The target, a bacterial plasmid stabilization protein: MNIVLHKDFIKAYKKLRSAQREKFKERRNLFLENPFHPILHNHSLQGRFYGYRSINVAGDLRVIYKMISEDTCLFVTIDTHSNLYQ

The starting nanobody: QVQLQESGGGLVAAGGSLRLSCAASGNIDDFAIMGWYRQAPGKERELVASILISGDTDYADSVKGRFTISRDNAKNTVYLAMASLKPEDTAVYYCAAADYAIITSSGHRAMPPDYWGQGTQVTVSS

Co-folded model of the target and the binder:
Amino acid sequence: MNIVLHKDFIKAYKKLRSAQREKFKERRNLFLENPFHPILHNHSLQGRFYGYRSINVAGDLRVIYKMISEDTCLFVTIDTHSNLYQ
Amino acid sequence: QVQLQESGGGLVAAGGSLRLSCAASGNIDDFAIMGWYRQAPGKERELVASILISGDTDYADSVKGRFTISRDNAKNTVYLAMASLKPEDTAVYYCAAADYAIITSSGHRAMPPDYWGQGTQVTVSS
């Protein structure tokens, strides 16, 4: 699995606290090795996020992504579940 | 308009050290990745070191253990600390940045850098 970081992801990422950034790096590395590792809770999204997927980073924090080829995904944002579904 | 300006190059004896600096006109945490490239006479420009917005670093095999990339968001600057310099490190060194990065299990790099500095000469004498 290859990850492309979207410019919108970068904007969201720079708002994170240091501890959240460290946890993201840990879960990103796990995602690269096994995107469907149980702790990631990787699942397709519905509604306004139809066509995207979510992985868990820490607590309420999620990465939203989509596949752009068979082995490459685009990380489009990172935010809390509550902010994403307001 | 993003502008990158390198400094710190010069002439140094083999075994010596230099630290390159790259000052940016924009916010360096707006880029997915920044890095240093080098081009020796008659050779292709090559990636030397890179640093993701997350802080992850990657290095060319030829410089691992001798070079260290770092960044200081407060000074809006990326550094390349070069130690144990060899004559084959002689090149023009370029700072570069990109809005996108590719991350793989083996490393990371820019999809062709979007922004380049003008370069700084490093010359290592034998």
């Amino acid at each position: 699995m290859n990850i492309v970081l979207h410019k919108d992801f970068i904007k969201a990422y720079k708002k994170l606290r240091s501890a959240q950034r460290e946890k993201f790096k840990e879960r990103r590395n796990l995602f690269l090795e096994n995107p469907f590792h149980p702790i990631l809770h990787n699942h397709s999204l519905q509604g306004r996020f139809y066509g995207y997927r979510s992985i868990n980073v820490a607590g309420d924090l999620r990465v939203i992504y989509k596949m752009i080829s068979e082995d490459t995904c685009l990380f489009v944002t990172i935010d809390t579940h509550s902010n994403l579904y307001q | 308009q993003v502008q990158l300006q390198e400094s710190g190059g010069g002439l140094v004896a083999a075994g010596g050290s230099l630290r390159l600096s790259c000052a940016a006109s924009g916010n360096i945490d707006d880029f997915a990745i920044m890095g240093w490239y080098r081009q020796a006479p008659g050779k292709e420009r090559e990636l030397v070191a890179s640093i993701l917005i997350s802080g992850d670093t990657d290095y060319a095999d030829s410089v691992k253990g001798r070079f260290t990339i770092s960044r200081d968001n407060a000074k809006n600057t990326v550094y390349l600390a070069m130690a144990s310099l060899k004559p084959e490190d002689t090149a023009v060194y370029y700072c570069a940045a990109a809005d996108y990065a590719i991350i793989t299990s083996s490393g990371h790099r820019a999809m062709p850098p979007d922004y380049w500095g003008q370069g700084t000469q490093v010359t290592v004498s034998s």

We number each chain sequentially, without an antibody numbering scheme. The site combined a strand running from target Asn2 to His6 with a helical face bearing Lys7, Ile10, Lys11, Tyr13 and Lys14, with Lys25, Arg28 and Leu32 nearby. At the start, the binder's CDR3 paired with the strand, backbone to backbone, while aspartates from all three CDRs met positive charges.

Every structure and outcome here was computed, and none was tested experimentally. Each round mutated the incumbent, the best binder so far.

## Round 1

I103V/T104I, in CDR3, scored far below the starting design. No reliable pose emerged. Ile103 had hydrogen-bonded to the backbone of target Ile3 and packed against Leu5 and Arg28, while Thr104 only grazed the target. Shorter valine may have underfilled that spot, though either mutation could have been responsible.

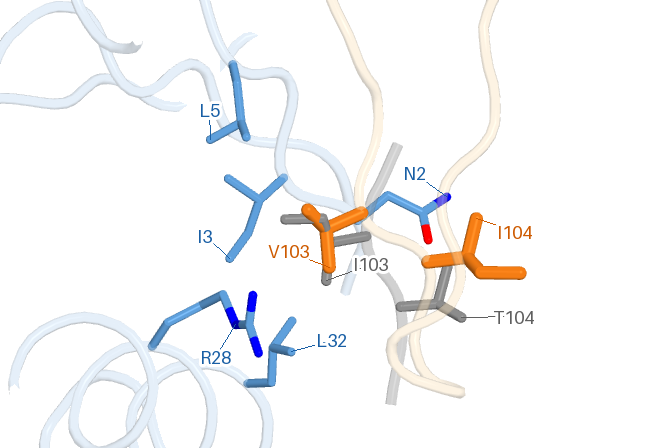
I103V/T104I beside target Ile3, Leu5 and Arg28, with old side chains gray, new ones orange and target residues blue. These views use one predicted model apiece and draw its polar contacts as dashes; the text goes by what most predictions agree on, which may be fewer bonds.

## Round 2

S54A/S105P was favored by the calculation and became the incumbent. In CDR2, Ala54 gave up serine's packing on target Lys25 and hydrogen bond to Arg28. Pro105 touched the target only lightly, but its neighbor Thr104 now packed on target Asn2. Proline restricts the backbone and may have steadied CDR3.

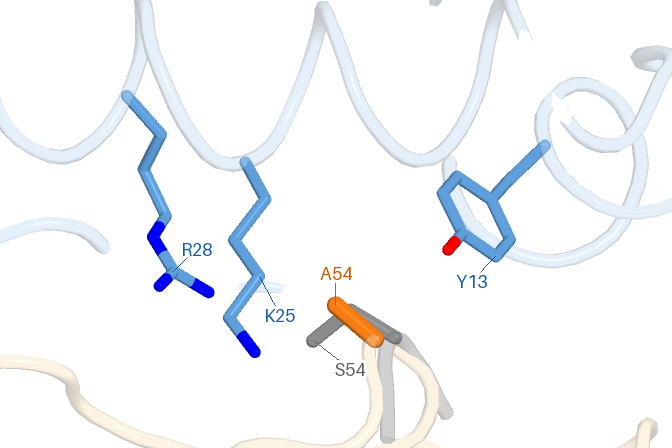
S54A with target Tyr13, Lys25 and Arg28.

## Round 3

D29E/D56Y was a far poorer predicted binder. Tyr56 traded aspartate's salt bridge to target Arg28 for packing on Tyr13 and Lys14, and Glu29, in CDR1, lost its position's contact with target Lys14. The whole pose shifted, suggesting that the aromatic ring or the longer acid fitted the original arrangement badly.

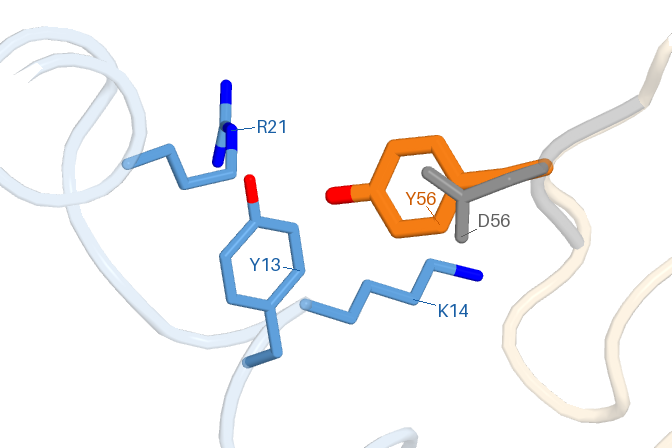
D56Y near target Tyr13, Lys14 and Arg21, with the old binder laid onto the new pose.

## Round 4

T104R/P112E, both in CDR3, scored above the incumbent and replaced it. Arg104 hydrogen-bonded to target Asn2, where threonine had only packed. Position 112 made no lasting contact before or after. CDR1 also resettled, with Asp30 and Ala32 leaving target Lys14 and Ile10 for Lys7. Either change might have helped.

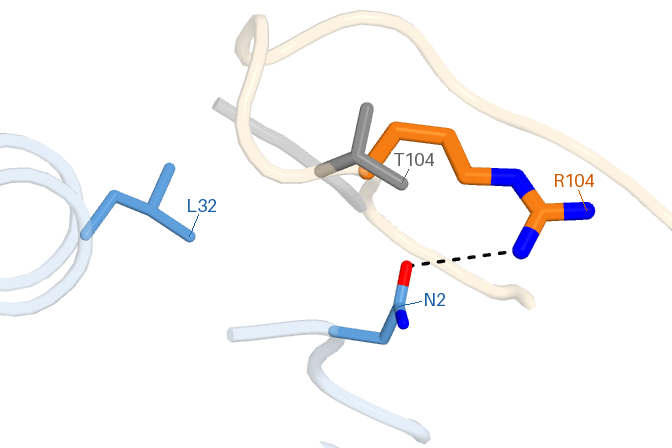
T104R with target Asn2 and Leu32.

## Round 5

A32S/P105T was predicted to diminish binding sharply. Ser32 packed on target Ile10 instead of Lys7, and Thr105 replaced proline's packing on target Met1 with a hydrogen bond to its backbone. Binder Asp99 lost its backbone bond to target Lys7, so the new polar contact seems to have been poor compensation.

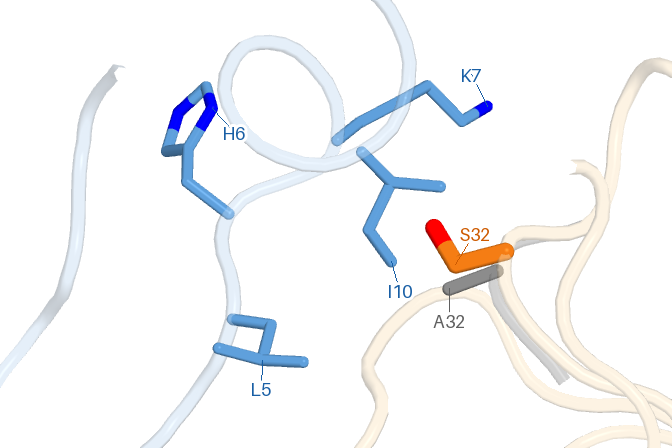
A32S with target Leu5, His6, Lys7 and Ile10.

## Round 6

I103T/G107K was strongly disfavored by the calculation. Again the model could not place the binder with confidence. Threonine put a smaller, polar group where isoleucine had packed on target Leu5. Lysine added bulk and charge where glycine had brushed target Leu32, which could also have mattered.

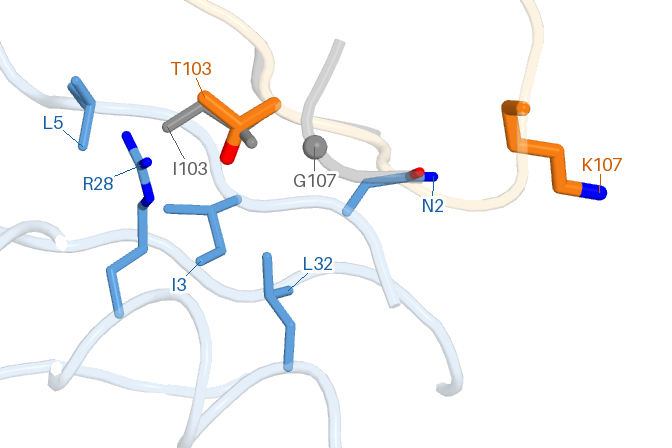
I103T/G107K near target Ile3, Leu5, Arg28 and Leu32.

## Round 7

I53S/P105S scored about level with the incumbent, which stayed. In CDR2, Ser53 surrendered isoleucine's packing on target Ile10 and Lys11. Ser105 made hydrogen bonds with target Met1 and Asn2, and binder Asp29 and Asp99 gained salt bridges to Lys14 and Lys7. Polar gains apparently balanced the lost packing.

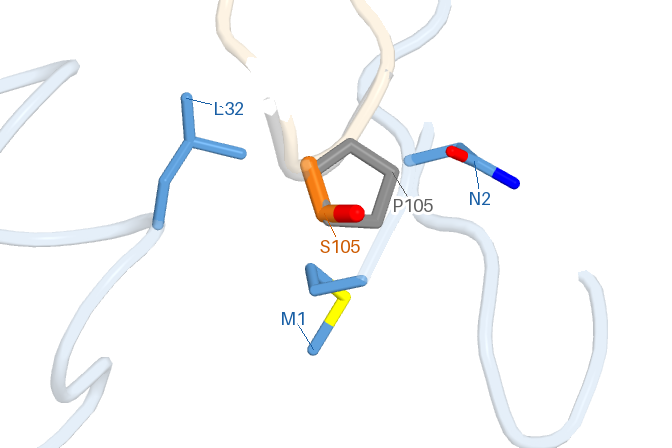
P105S with target Met1, Asn2 and Leu32.

## Round 8

A101T/I102K scored far below the incumbent. Thr101 kept alanine's backbone bond to target Leu5 and added packing there. Lys102 packed on target Asn2 and Val4, where isoleucine had made little contact. These contacts did not explain the large drop.

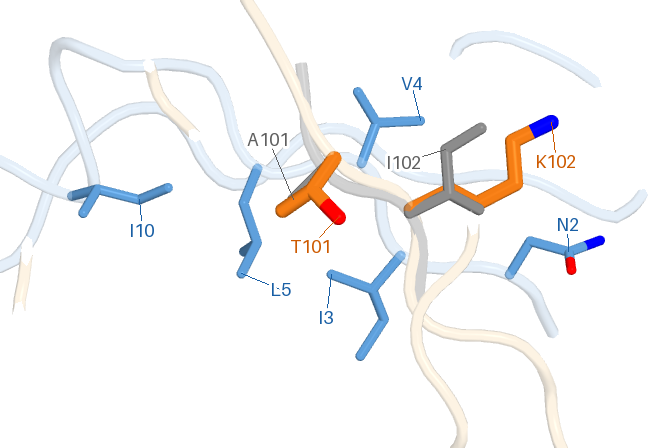
A101T/I102K along target Asn2, Ile3, Val4 and Leu5.

## Round 9

I103E/P105V gave a poorer predicted binder. Glu103 retained isoleucine's backbone bond and packing partners and added a salt bridge to target Arg28. Val105 packed on target Leu32 instead of Met1. Placing a charge beside hydrophobic target Leu5 may have cost more than the bridge returned, or proline may have been missed.

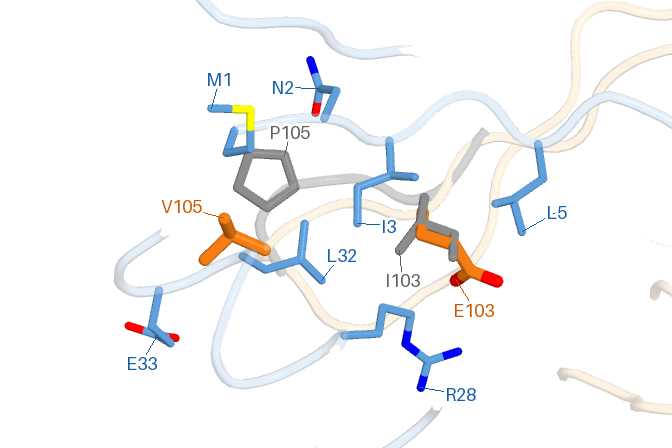
I103E/P105V near target Met1, Leu5, Arg28 and Leu32.

## Round 10

D99E/I102S was predicted to diminish binding greatly. Asp99 had made a backbone bond with target Lys7, but Glu99 held no stable contact. Ser102 packed on target Val4, while binder Ala32, Ile53 and Asp56 lost packing along the helix. The longer acid may have unsettled that end of the strand pairing.

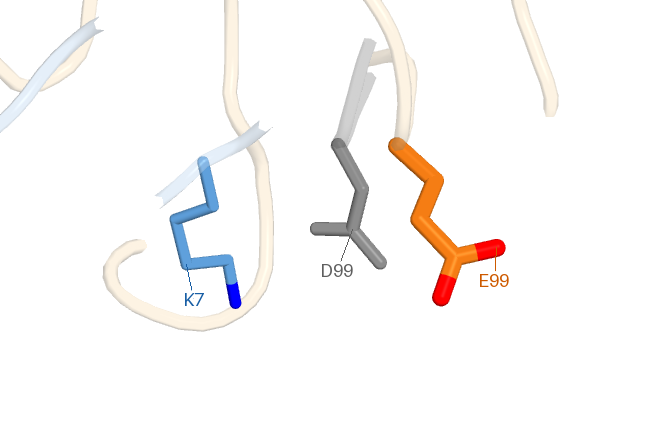
D99E with target Lys7.

## Round 11

D30E/P105D fell far below the incumbent in score. Glu30 exchanged a backbone hydrogen bond to target Lys7 for a salt bridge. Asp105 kept the packing on target Met1 and bonded to its backbone. Binder Asp56 lost its packing on target Tyr13, but the contacts hardly accounted for so large a decline.

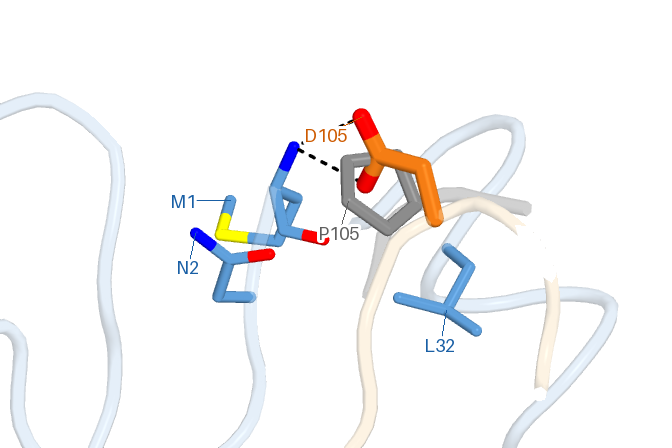
P105D with target Met1, Asn2 and Leu32.

## Round 12

F31Y/I103L was heavily disfavored by the calculation. Tyr31, like phenylalanine, only skimmed target Lys7. Leu103 kept the backbone bond and the contact with target Arg28, but packed on Ile3 instead of Leu5. Since leucine matches isoleucine in size, side-chain shape may have mattered here.

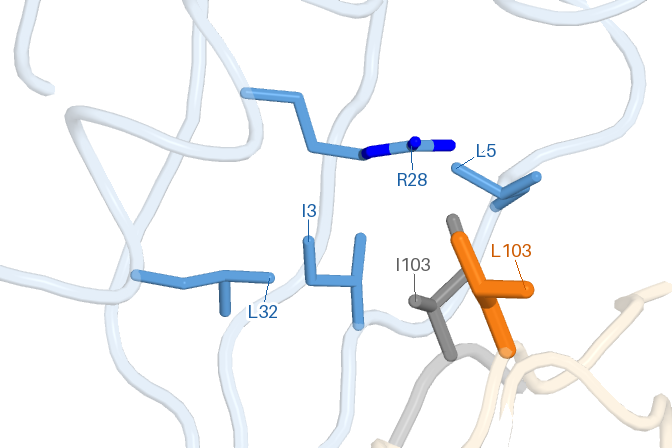
I103L with target Ile3, Leu5, Arg28 and Leu32.

## Round 13

I53S/R109Y was predicted to boost binding and became the incumbent. Ser53 exchanged packing on target Ile10 and Lys11 for a backbone hydrogen bond to Lys14. Tyr109 brushed target Arg28, where arginine had made no sustained contact, perhaps relieving repulsion between like charges. As in round 7, binder Asp29 and Asp99 gained salt bridges, hinting that Ser53 allowed them. That round had only drawn level, so the accompanying mutation evidently mattered too.

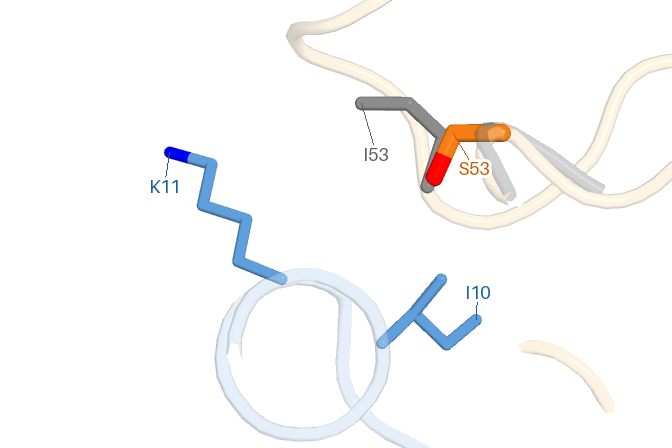
I53S with target Ile10 and Lys11.

## Round 14

A54M/Y100F made a much poorer predicted binder. Alanine had by now settled against target Tyr13 and Lys14, whereas Met54 packed on Tyr13 and Phe24. Phe100 preserved tyrosine's packing on target Val4 and His6. Binder Asp56 lost its hydrogen bond and packing with Tyr13, suggesting that methionine crowded its neighbor.

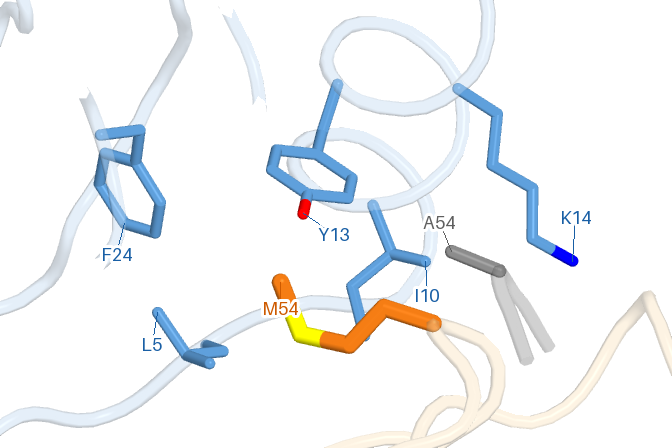
A54M near target Tyr13, Lys14 and Phe24.

## Round 15

D30F/S53N left predicted binding essentially unchanged and was not kept. Phe30 replaced a backbone bond to target Lys7 with packing on Lys7, Ile10 and Lys11, and Asn53 still bonded to target Lys14. Binder Asp29 switched its salt bridge to Lys7, while Ala32 and Asp99 lost contacts there. Gains and losses seemingly canceled.

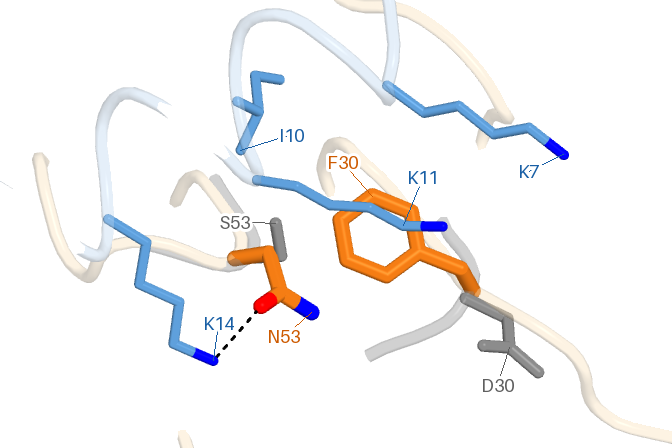
D30F/S53N with target Lys7, Ile10, Lys11 and Lys14.

## Round 16

D99N/R104L scored about the same as the incumbent, which remained. Asn99 lost the salt bridge to target Lys7 but kept the backbone bond, and Leu104 gave up the hydrogen bond to target Asn2. Both lost interactions thus appeared dispensable. Set beside round 10, this suggested that length mattered more than charge at position 99.

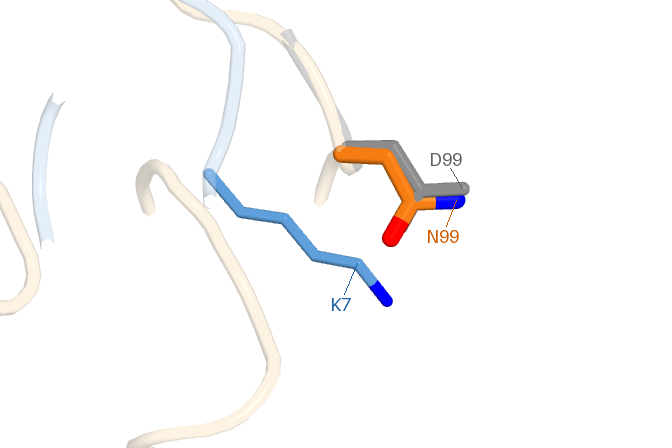
D99N with target Lys7.

## Round 17

I102L/P105T was disfavored by the calculation. Leu102, like isoleucine, touched the strand only lightly. Thr105 exchanged proline's packing for hydrogen bonds to target Met1 and Asn2, while binder Arg104 lost its bond to Asn2. Extra hydrogen bonding perhaps failed to make up for proline's rigidity.

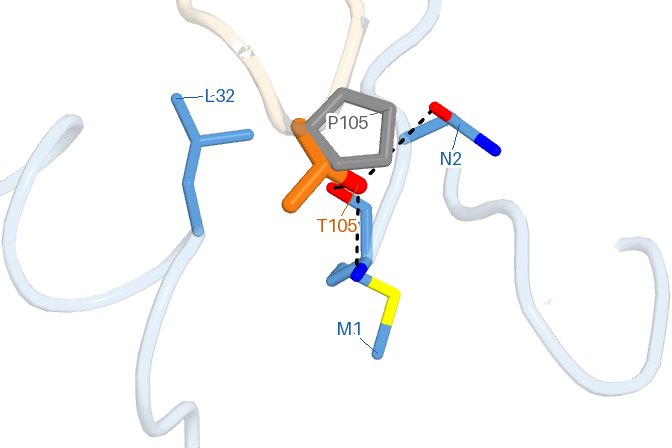
P105T with target Met1, Asn2 and Leu32.

## Round 18

A32Q/P105V scored below the incumbent. Gln32 left target Lys7 to bond with the backbone of Leu5 and pack on Leu5 and Ile10, and Val105 lost proline's packing on target Met1. Binder Asp29, Asp30 and Ser53 lost their bonds to target Lys14 or Lys7, possibly because the larger glutamine displaced the loops.

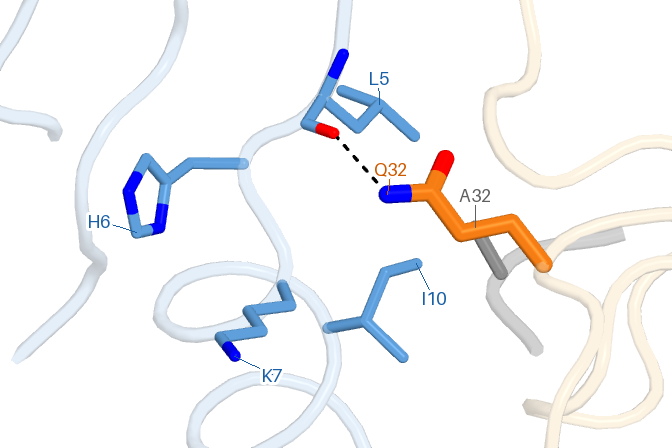
A32Q with target Leu5, His6, Lys7 and Ile10.

## What the target asks of a binder

The best design came from round 13 and carried I53S/S54A/T104R/S105P/R109Y/P112E. It had a confidently modelled interface and was a far better predicted binder than the start.

Its sequence: QVQLQESGGGLVAAGGSLRLSCAASGNIDDFAIMGWYRQAPGKERELVASILSAGDTDYADSVKGRFTISRDNAKNTVYLAMASLKPEDTAVYYCAAADYAIIRPSGHYAMEPDYWGQGTQVTVSS

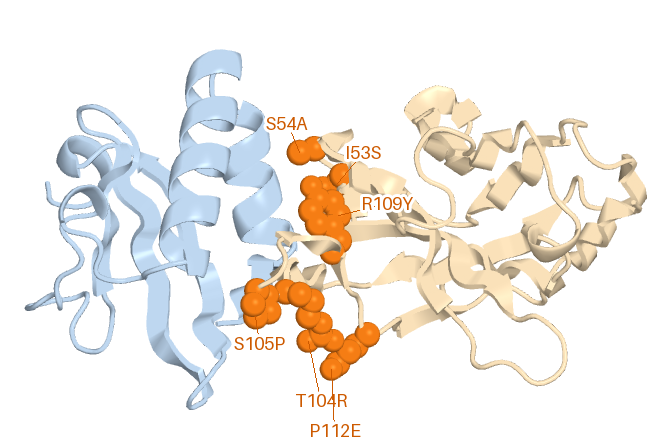
The final complex, with the target pale blue, the binder pale orange and side chains that differ from the start as orange spheres.

Mutations always came in pairs, so preferences at single positions remain inferences. The predictions favored a CDR3 paired with the target's strand, with the backbones of binder Asp99, Ala101 and Ile103 bonded to target Lys7, Leu5 and Ile3. They favored isoleucine at 103, packed on target Leu5 and Arg28, and every design that replaced it scored lower. An aromatic residue at 100 covered target Val4 and His6, and proline at 105 rested on Met1. Position 99 appeared to suit a short polar side chain, while 104 tolerated arginine or leucine.

Along the helix, the predictions favored small residues at binder positions 32 and 54, both alanine, and a small polar one at 53. Binder Asp29 paired with target Lys14, and Asp56 with Tyr13 and Lys25. Position 30 tolerated aspartate or phenylalanine against target Lys7.

The calculations argued against bulk at 32, 54 or 56, against lengthening the aspartates to glutamate, and against disturbing positions 101 to 103. Added hydrogen bonds and salt bridges often came with poorer predicted binding, so each was best judged alongside what it displaced.